# Mutations in a minibinder directed at the chaperone NapD

The starting design was a 74-residue helical minibinder modelled against the chaperone NapD from Chromatiales. All structures and binding outcomes described here came from computational prediction, and none was measured in an assay.

Target sequence: MDASTRAAVLKGPGAGQLHVASVIVHCRPEKLQSLKAWLIEQEGVEIPVSSPEGKLVVVSESDSERAIADLMQMIGDRPGVLNTAMVYHEIIDNEDDSP

Starting binder sequence: SPEEEVIEEFSKAMEKYKGEEDPFIVFAALYFEARKMLREFKKQGKISREEVAEILERIVEQMKEVLEEAKKQQ

Co-folded model of the target and the binder:
Amino acid sequence: MDASTRAAVLKGPGAGQLHVASVIVHCRPEKLQSLKAWLIEQEGVEIPVSSPEGKLVVVSESDSERAIADLMQMIGDRPGVLNTAMVYHEIIDNEDDSP
Amino acid sequence: SPEEEVIEEFSKAMEKYKGEEDPFIVFAALYFEARKMLREFKKQGKISREEVAEILERIVEQMKEVLEEAKKQQ
């Protein structure tokens, strides 16, 4: 196995861990659609459910716990967001999830 | 089947959360567990990445219906 191949394997995708968090967000109803539009542009974010009353479940996958914390801060700073709460957080060993 | 196993665990978890007043907390818990189980099945080679997404979509629709019925039963 040549050194070039070894270096590529060592630098490979997903060098260890995937952080997954579920966050409950409550925002003013009139800001719901703009918040959702912004959220889906964020990398690794999905919104499995939301309600017209302005409640959302937001799921974030990241290779960094800091990125999840930063996302929560950014969500909380969005216009009309009343509160956020992380309800689940786990770390998954991501050993071989290459396409 | 992996989907049947996830649905079975979902049913058990719904009984555990019976009476929980915030359906979004219940949904977050069940969705998180479903994603975790399906990722494990994909890792084992039992389902593909595309099948994970398809099964999750179906489970989400079931969860929405159950949560709507629970709200009516208050």

The binder lay with its second helix across the strands of NapD. Its Phe24, Phe27, Ala28, Tyr31 and Phe32 covered a largely nonpolar surface that included the target's Val20, Pro48, Val49, Val57, Val59 and Tyr88. Salt bridges flanked this patch, joining binder Asp22 to target Lys55 and binder Arg35 and Arg39 to target glutamates. The third helix contributed Val60 and Lys64. Each trial mutated the best binder so far, termed the parent sequence, and was compared with it.

## Trial 1: D22Q/A28M

Binder Asp22, in a loop, paired with target Lys55, while Ala28 sat against target Val57 and Tyr88. D22Q/A28M was predicted to bind far more weakly than the parent sequence and was discarded. No reliable pose emerged. Methionine may have been too large for the space under the helix, although the loss of the aspartate's charge could also have contributed.

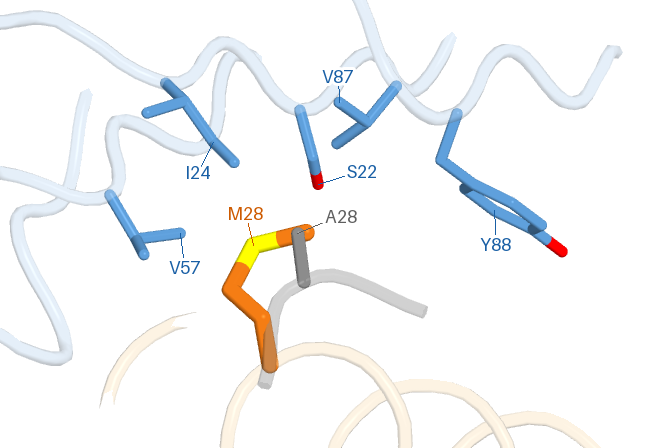
A28M is shown with target Ser22, Ile24, Val57, Val87 and Tyr88, with the old side chain gray, the new one orange and the target's residues blue. The close-ups each come from a single predicted structure, whose polar contacts are dashed; only those that persist from model to model count as bonds in the text.

## Trial 2: F32M/K64Q

Binder Phe32 rested on target Val20, Tyr88, His89 and Glu90, and Lys64 on target Val49. As a result of F32M/K64Q, predicted affinity was gained, and the variant became the parent sequence. Met32 kept Val20 and Tyr88 but exchanged the other contacts for Ala21 and Ser22, while Gln64 stayed on Val49. A flexible side chain may have fitted the strands better than a rigid ring, though neither mutation was tested alone.

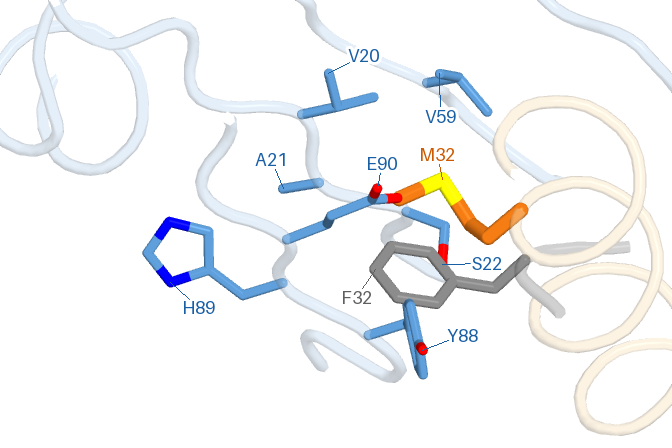
F32M is shown with target Val20, Ala21, Ser22, Tyr88, His89 and Glu90.

## Trial 3: E15A/K42R

Neither binder Glu15 nor Lys42 touched the target consistently. After E15A/K42R, the binder showed approximate parity in predicted affinity with the parent sequence, which was retained. Arg42 formed a salt bridge with Asp97 in the target's tail, and Ala15 made no steady contact. An exposed ion pair may have been worth little, or was offset by packing lost around binder Phe24 and Ile25.

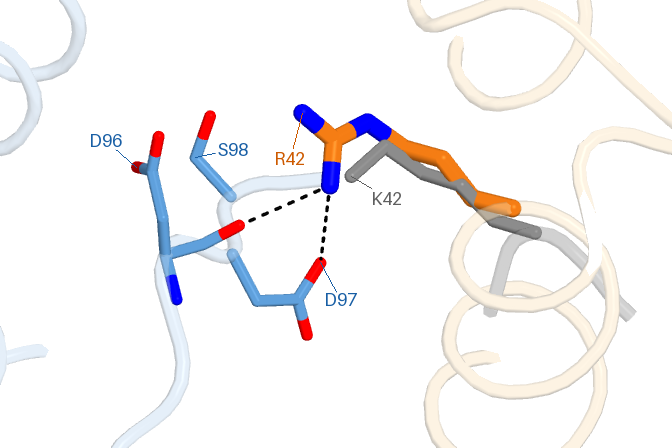
K42R is shown with target Asp96, Asp97 and Ser98.

## Trial 4: Y31K/R39Y

Binder Tyr31 hydrogen-bonded to target Glu46 and lay on Pro48 and Val59, while Arg39 touched target Ile92. Y31K/R39Y was notable for severely impairing modelled binding, and it was rejected. The binder could not be placed with confidence. Lysine presumably could not replace a ring that both covered nonpolar residues and donated a hydrogen bond, and R39Y also removed a positive charge near target glutamates.

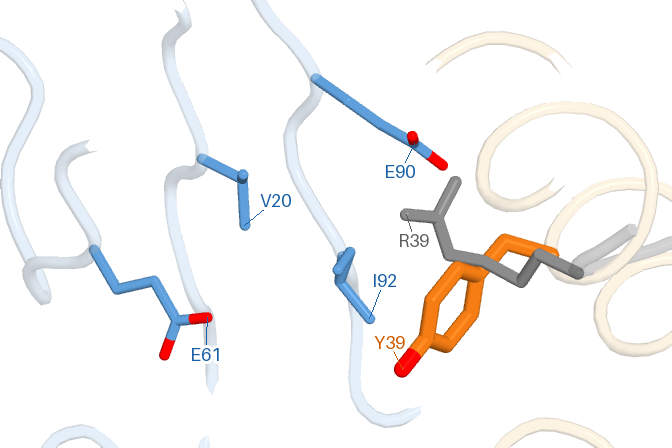
R39Y is shown with target Val20, Glu61, Glu90 and Ile92.

## Trial 5: F24R/V60F

Binder Phe24 nestled among target Ile24, Val49 to Ser51 and Lys55 to Val57, and binder Val60 met target Pro48. The binder was altered by F24R/V60F, and its predicted grip was greatly loosened, so the parent sequence stood. The pose was again uncertain. Placing a positive charge in a partly nonpolar pocket beside Lys55 was a likely cause, but crowding by Phe60 could not be excluded.

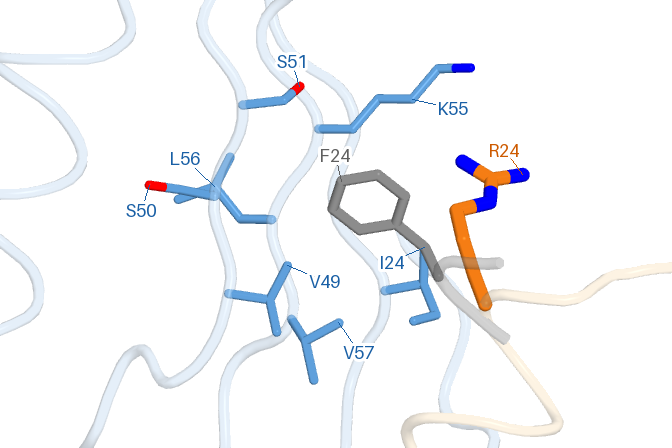
F24R is shown with target Ile24, Val49, Ser50, Ser51, Lys55, Leu56 and Val57.

## Trial 6: F24W/V52A

Binder Phe24 occupied the same pocket, whereas Val52 had no regular partner on the target. Against the parent sequence, F24W/V52A was predicted to be stronger, and both mutations were carried forward. Trp24 kept most of the pocket contacts, and binder Phe27 gained packing on target Pro48 and Val57, although binder Asp22 lost its salt bridge. The larger ring plausibly filled the site better, but its effect was not separated from that of Ala52, which made no steady contact.

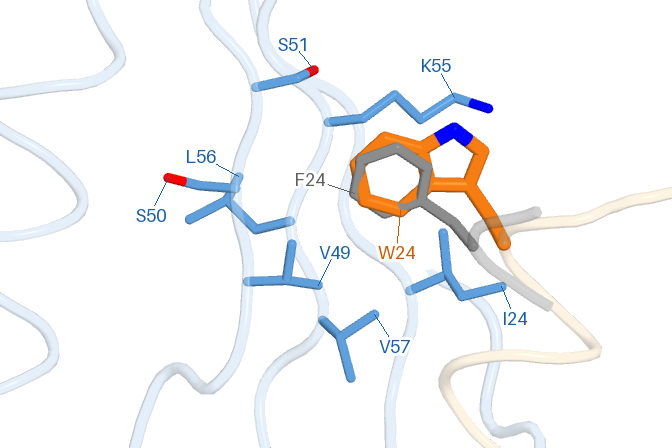
F24W is shown with target Ile24, Val49, Ser50, Ser51, Lys55, Leu56 and Val57.

## Trial 7: W24F/Y31L

Binder Trp24 lay between target Val49 and Val57, and Tyr31 engaged target Glu46, Pro48 and Val59. With W24F/Y31L, much of the computed affinity was lost, and the variant was dropped. Phe24 retained most of the pocket and the salt bridge from binder Asp22 returned, but Leu31 only grazed Pro48 and Val59 and could not hydrogen-bond to Glu46. The loss of tyrosine probably added to any cost of the smaller ring at position 24.

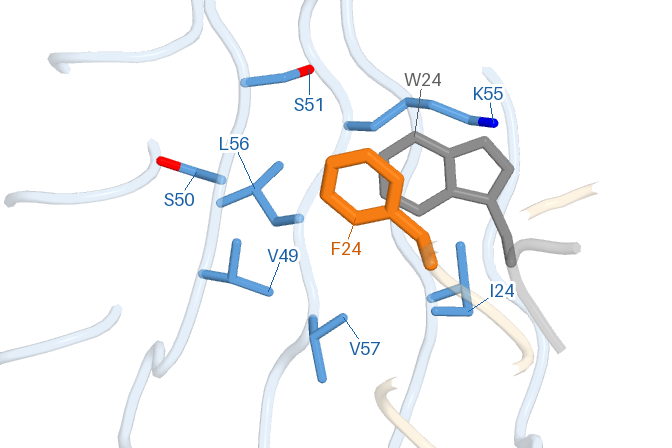
W24F is shown with target Ile24, Val49, Ser50, Ser51, Lys55, Leu56 and Val57.

## Trial 8: A53E/V60T

Binder Ala53 had no lasting target contact, and Val60 only brushed target Pro48. After A53E/V60T, the binder showed a gain in predicted affinity and replaced the parent sequence. Binder Glu53 likewise found no partner, and Thr60 remained marginal to Pro48. These contacts did not explain the improvement.

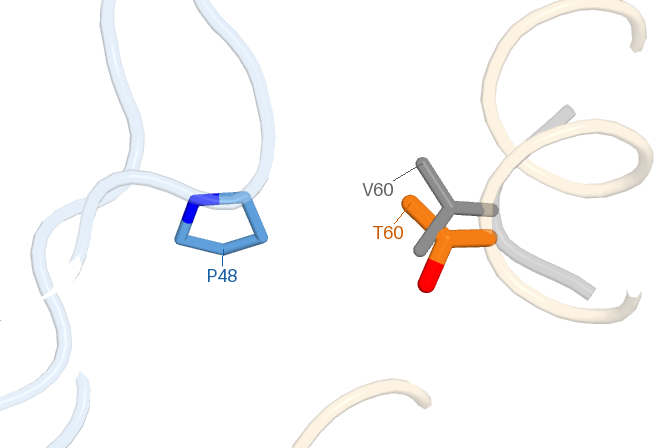
V60T is shown with target Pro48.

## Trial 9: W24F/K71H

Binder Trp24 now contacted target Ile24, Ser51 and Lys55 to Val57, while Lys71 formed a salt bridge with target Glu53. W24F/K71H proved informative because it sharply reduced predicted binding, and it was not kept. Phe24 still packed extensively, but His71 scarcely reached Glu53, and binder Gln64 moved its hydrogen bond from the backbone of target Pro48 to that of Ser50. This second loss involving W24F suggested a preference for tryptophan, without isolating it.

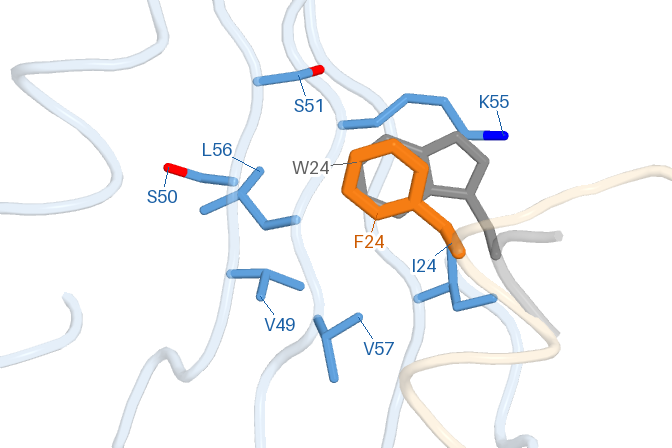
W24F is shown with target Ile24, Ser51, Lys55, Leu56 and Val57.

## Trial 10: F10M/K42R

Binder Phe10, in the first helix, lay outside the interface, and Lys42 lightly touched target Asp97. F10M/K42R loosened the binder's modelled grip, leaving the parent sequence in place. Arg42 paired with Asp97, but binder Ala28 lost its backbone hydrogen bond to target Ser22 and its packing on target Ile24. Because K42R had been tolerated earlier, Met10 may have disturbed the binder's fold, although it made no steady target contact.

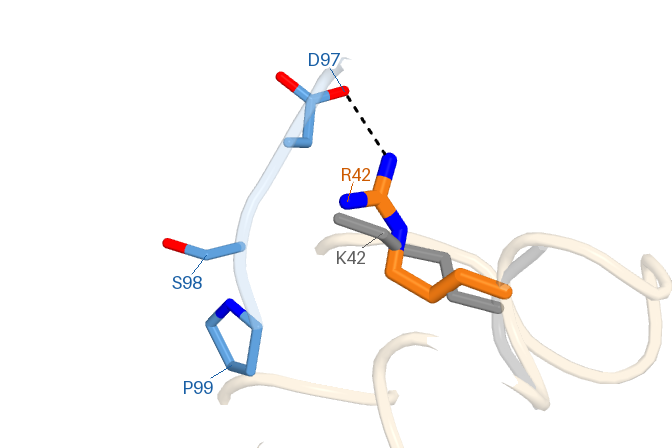
K42R is shown with target Asp97, Ser98 and Pro99.

## Trial 11: M37L/K42R/V66A

Binder Met37 and Val66 had no persistent target contacts, and Lys42 was at the edge of target Asp97. Relative to the parent sequence, M37L/K42R/V66A was computed to bind more strongly, and all three mutations were adopted. Arg42 hydrogen-bonded to the backbone of target Pro99, and binder Trp24 regained target Val49. Given the mixed results with K42R, Leu37 and Ala66 may have helped from outside the interface by adjusting helix packing.

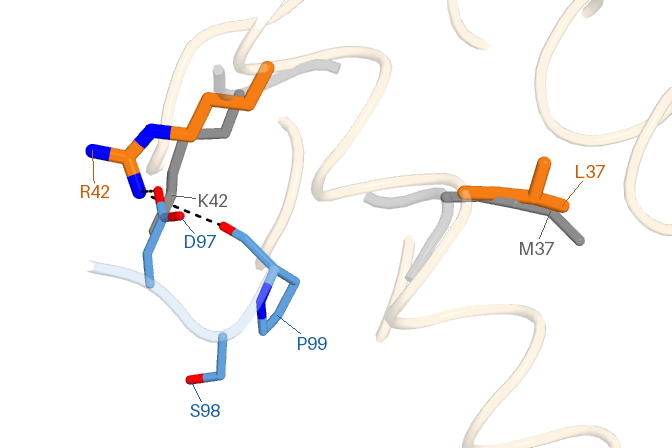
K42R and M37L are shown with target Asp97, Ser98 and Pro99.

## Trial 12: E33S/R39L

Binder Glu33 leaned on target Tyr88, while Arg39 paired with target Glu90 and covered Ile92. E33S/R39L caused a large loss of predicted affinity and was rejected. The pose shifted, with Ser33 out of contact, Leu39 against target Leu10, and binder Lys36 taking over the salt bridge to Glu90. Arginine's charge and reach may have helped position the helix, though the shortening of residue 33 could also have mattered.

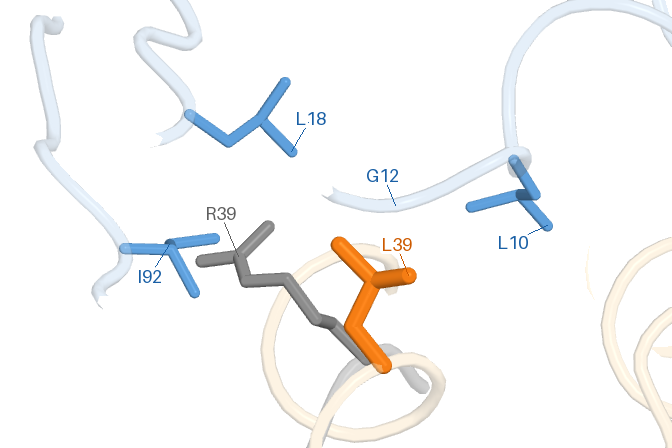
R39L is shown with target Leu10, Gly12, Leu18 and Ile92, with the old binder laid onto the new pose.

## Trial 13: E9K/K71L

Binder Glu9 had no steady target partner, whereas Lys71 bridged to target Glu53. After E9K/K71L, expected affinity was about level with that of the parent sequence, which was kept. Neither new side chain engaged the target consistently, suggesting that this peripheral salt bridge was dispensable. That pointed further to W24F as the main cost in trial 9.

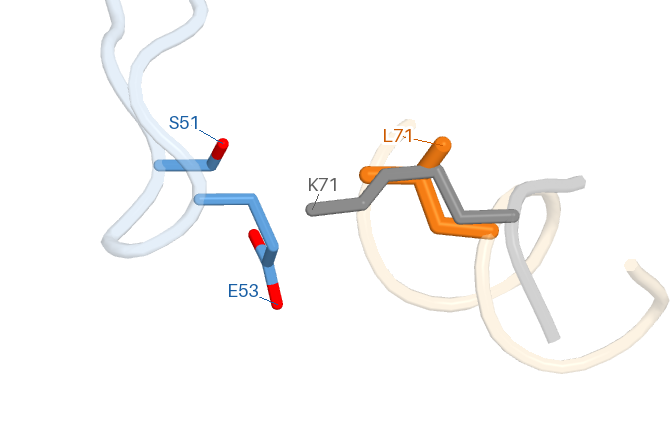
K71L is shown with target Ser51 and Glu53.

## Trial 14: E33R/L56W

Binder Glu33 touched target Tyr88, and binder Leu56 touched target Pro99. E33R/L56W merited attention for greatly weakening modelled binding, and it was set aside. Arg33 still met Tyr88, but Trp56 contacted target Thr5 instead of Pro99, and binder Gln64 lost its packing on target Val49. The bulky ring may have displaced the third helix, although the charge reversal remained another explanation.

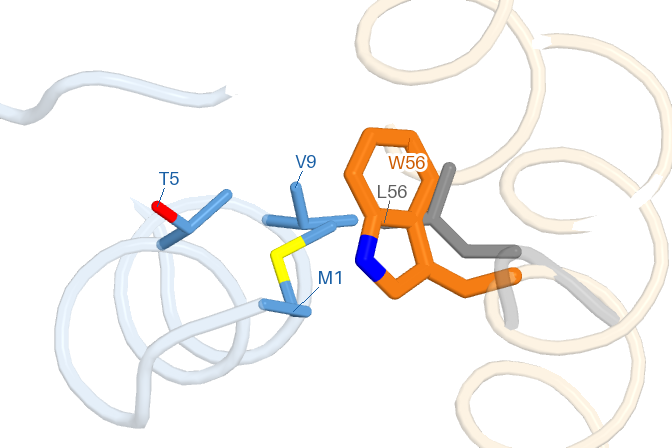
L56W is shown with target Met1, Thr5 and Val9, with the old binder laid onto the new pose.

## Trial 15: Q62M/Q64R/K71L

Binder Gln62 lay off the interface, Gln64 hydrogen-bonded to the backbone of target Pro48 and touched Val49, and Lys71 paired with target Glu53. Q62M/Q64R/K71L left the predicted grip essentially as it was, and the parent sequence was unchanged. Arg64 reproduced the glutamine's contacts, probably because it too is a long hydrogen-bond donor. Met62 and Leu71 made no steady contact, so the salt bridge again appeared expendable.

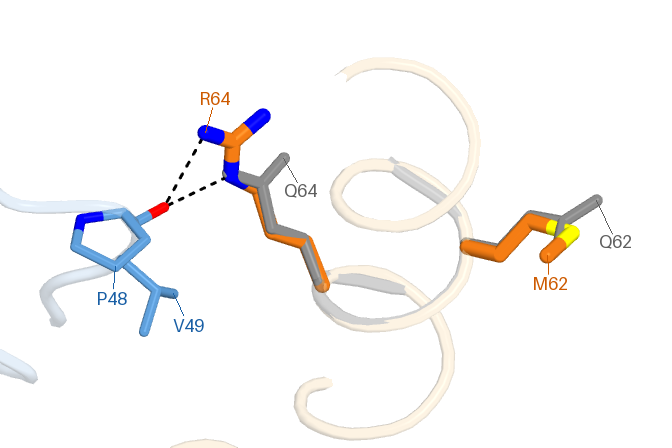
Q64R and Q62M are shown with target Pro48 and Val49.

## Trial 16: F27N/A29Q

Binder Phe27 covered target Pro48, Val49 and Val57, while Ala29 skimmed target Val87 and Tyr88. Compared with the parent sequence, F27N/A29Q was predicted to be far weaker and was discarded. Gln29 hydrogen-bonded to the backbone of Val87, but Asn27 lost the ring's contacts, and binder Ala28 lost its bond to target Ser22. One new polar contact probably could not compensate for uncovering the nonpolar patch.

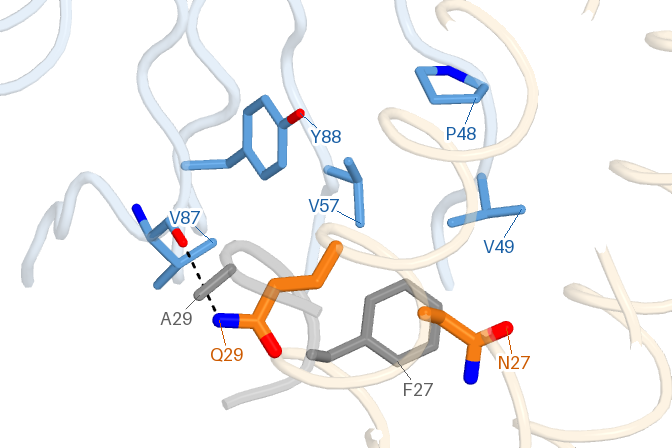
A29Q and F27N are shown with target Pro48, Val49, Val57, Val87 and Tyr88.

## The final design

The best design came from trial 11 and carried F24W/F32M/M37L/K42R/V52A/A53E/V60T/K64Q/V66A. It was predicted to bind far better than the starting design, with a confidently modelled interface.

Final binder sequence: SPEEEVIEEFSKAMEKYKGEEDPWIVFAALYMEARKLLREFRKQGKISREEAEEILERITEQMQEALEEAKKQQ

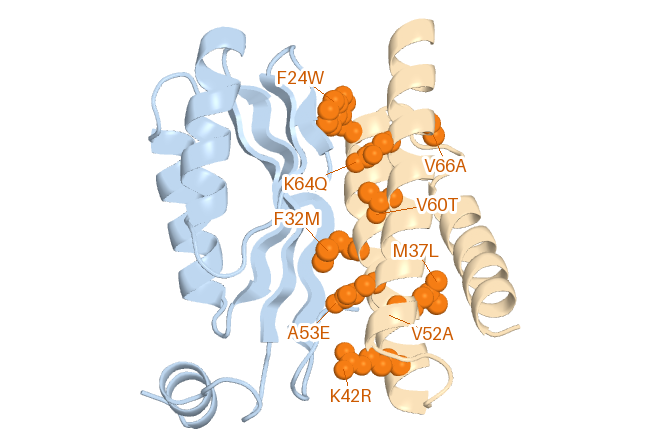
The whole final complex is shown with the target pale blue, the binder pale orange and the side chains that differ from the start as orange spheres.

## What NapD wants from a binder

Because mutations were always combined, preferences at single positions remained inferences. The predictions favored an interface carried by the binder's second helix, with tryptophan at position 24 beside target Lys55 to Val57, phenylalanine at 27 over Pro48, Val49 and Val57, and tyrosine at 31 to cover Val59 and hydrogen-bond to Glu46. They also favored a small residue at 28, close to target Ser22, and a flexible nonpolar methionine at 32, against Val20 and Tyr88.

Around this core, the best models placed binder Arg35 against target Glu46 and Glu61, an arrangement never varied, and Arg39 against target Glu90. Binder position 64 accepted glutamine or arginine as a donor to the backbone of target Pro48, whereas salt bridges from positions 22, 42 and 71 appeared optional. The predictions disfavored variants that put charged or smaller side chains in place of the central aromatics, added bulk at 28, 56 or 60, or replaced Glu33 or Arg39.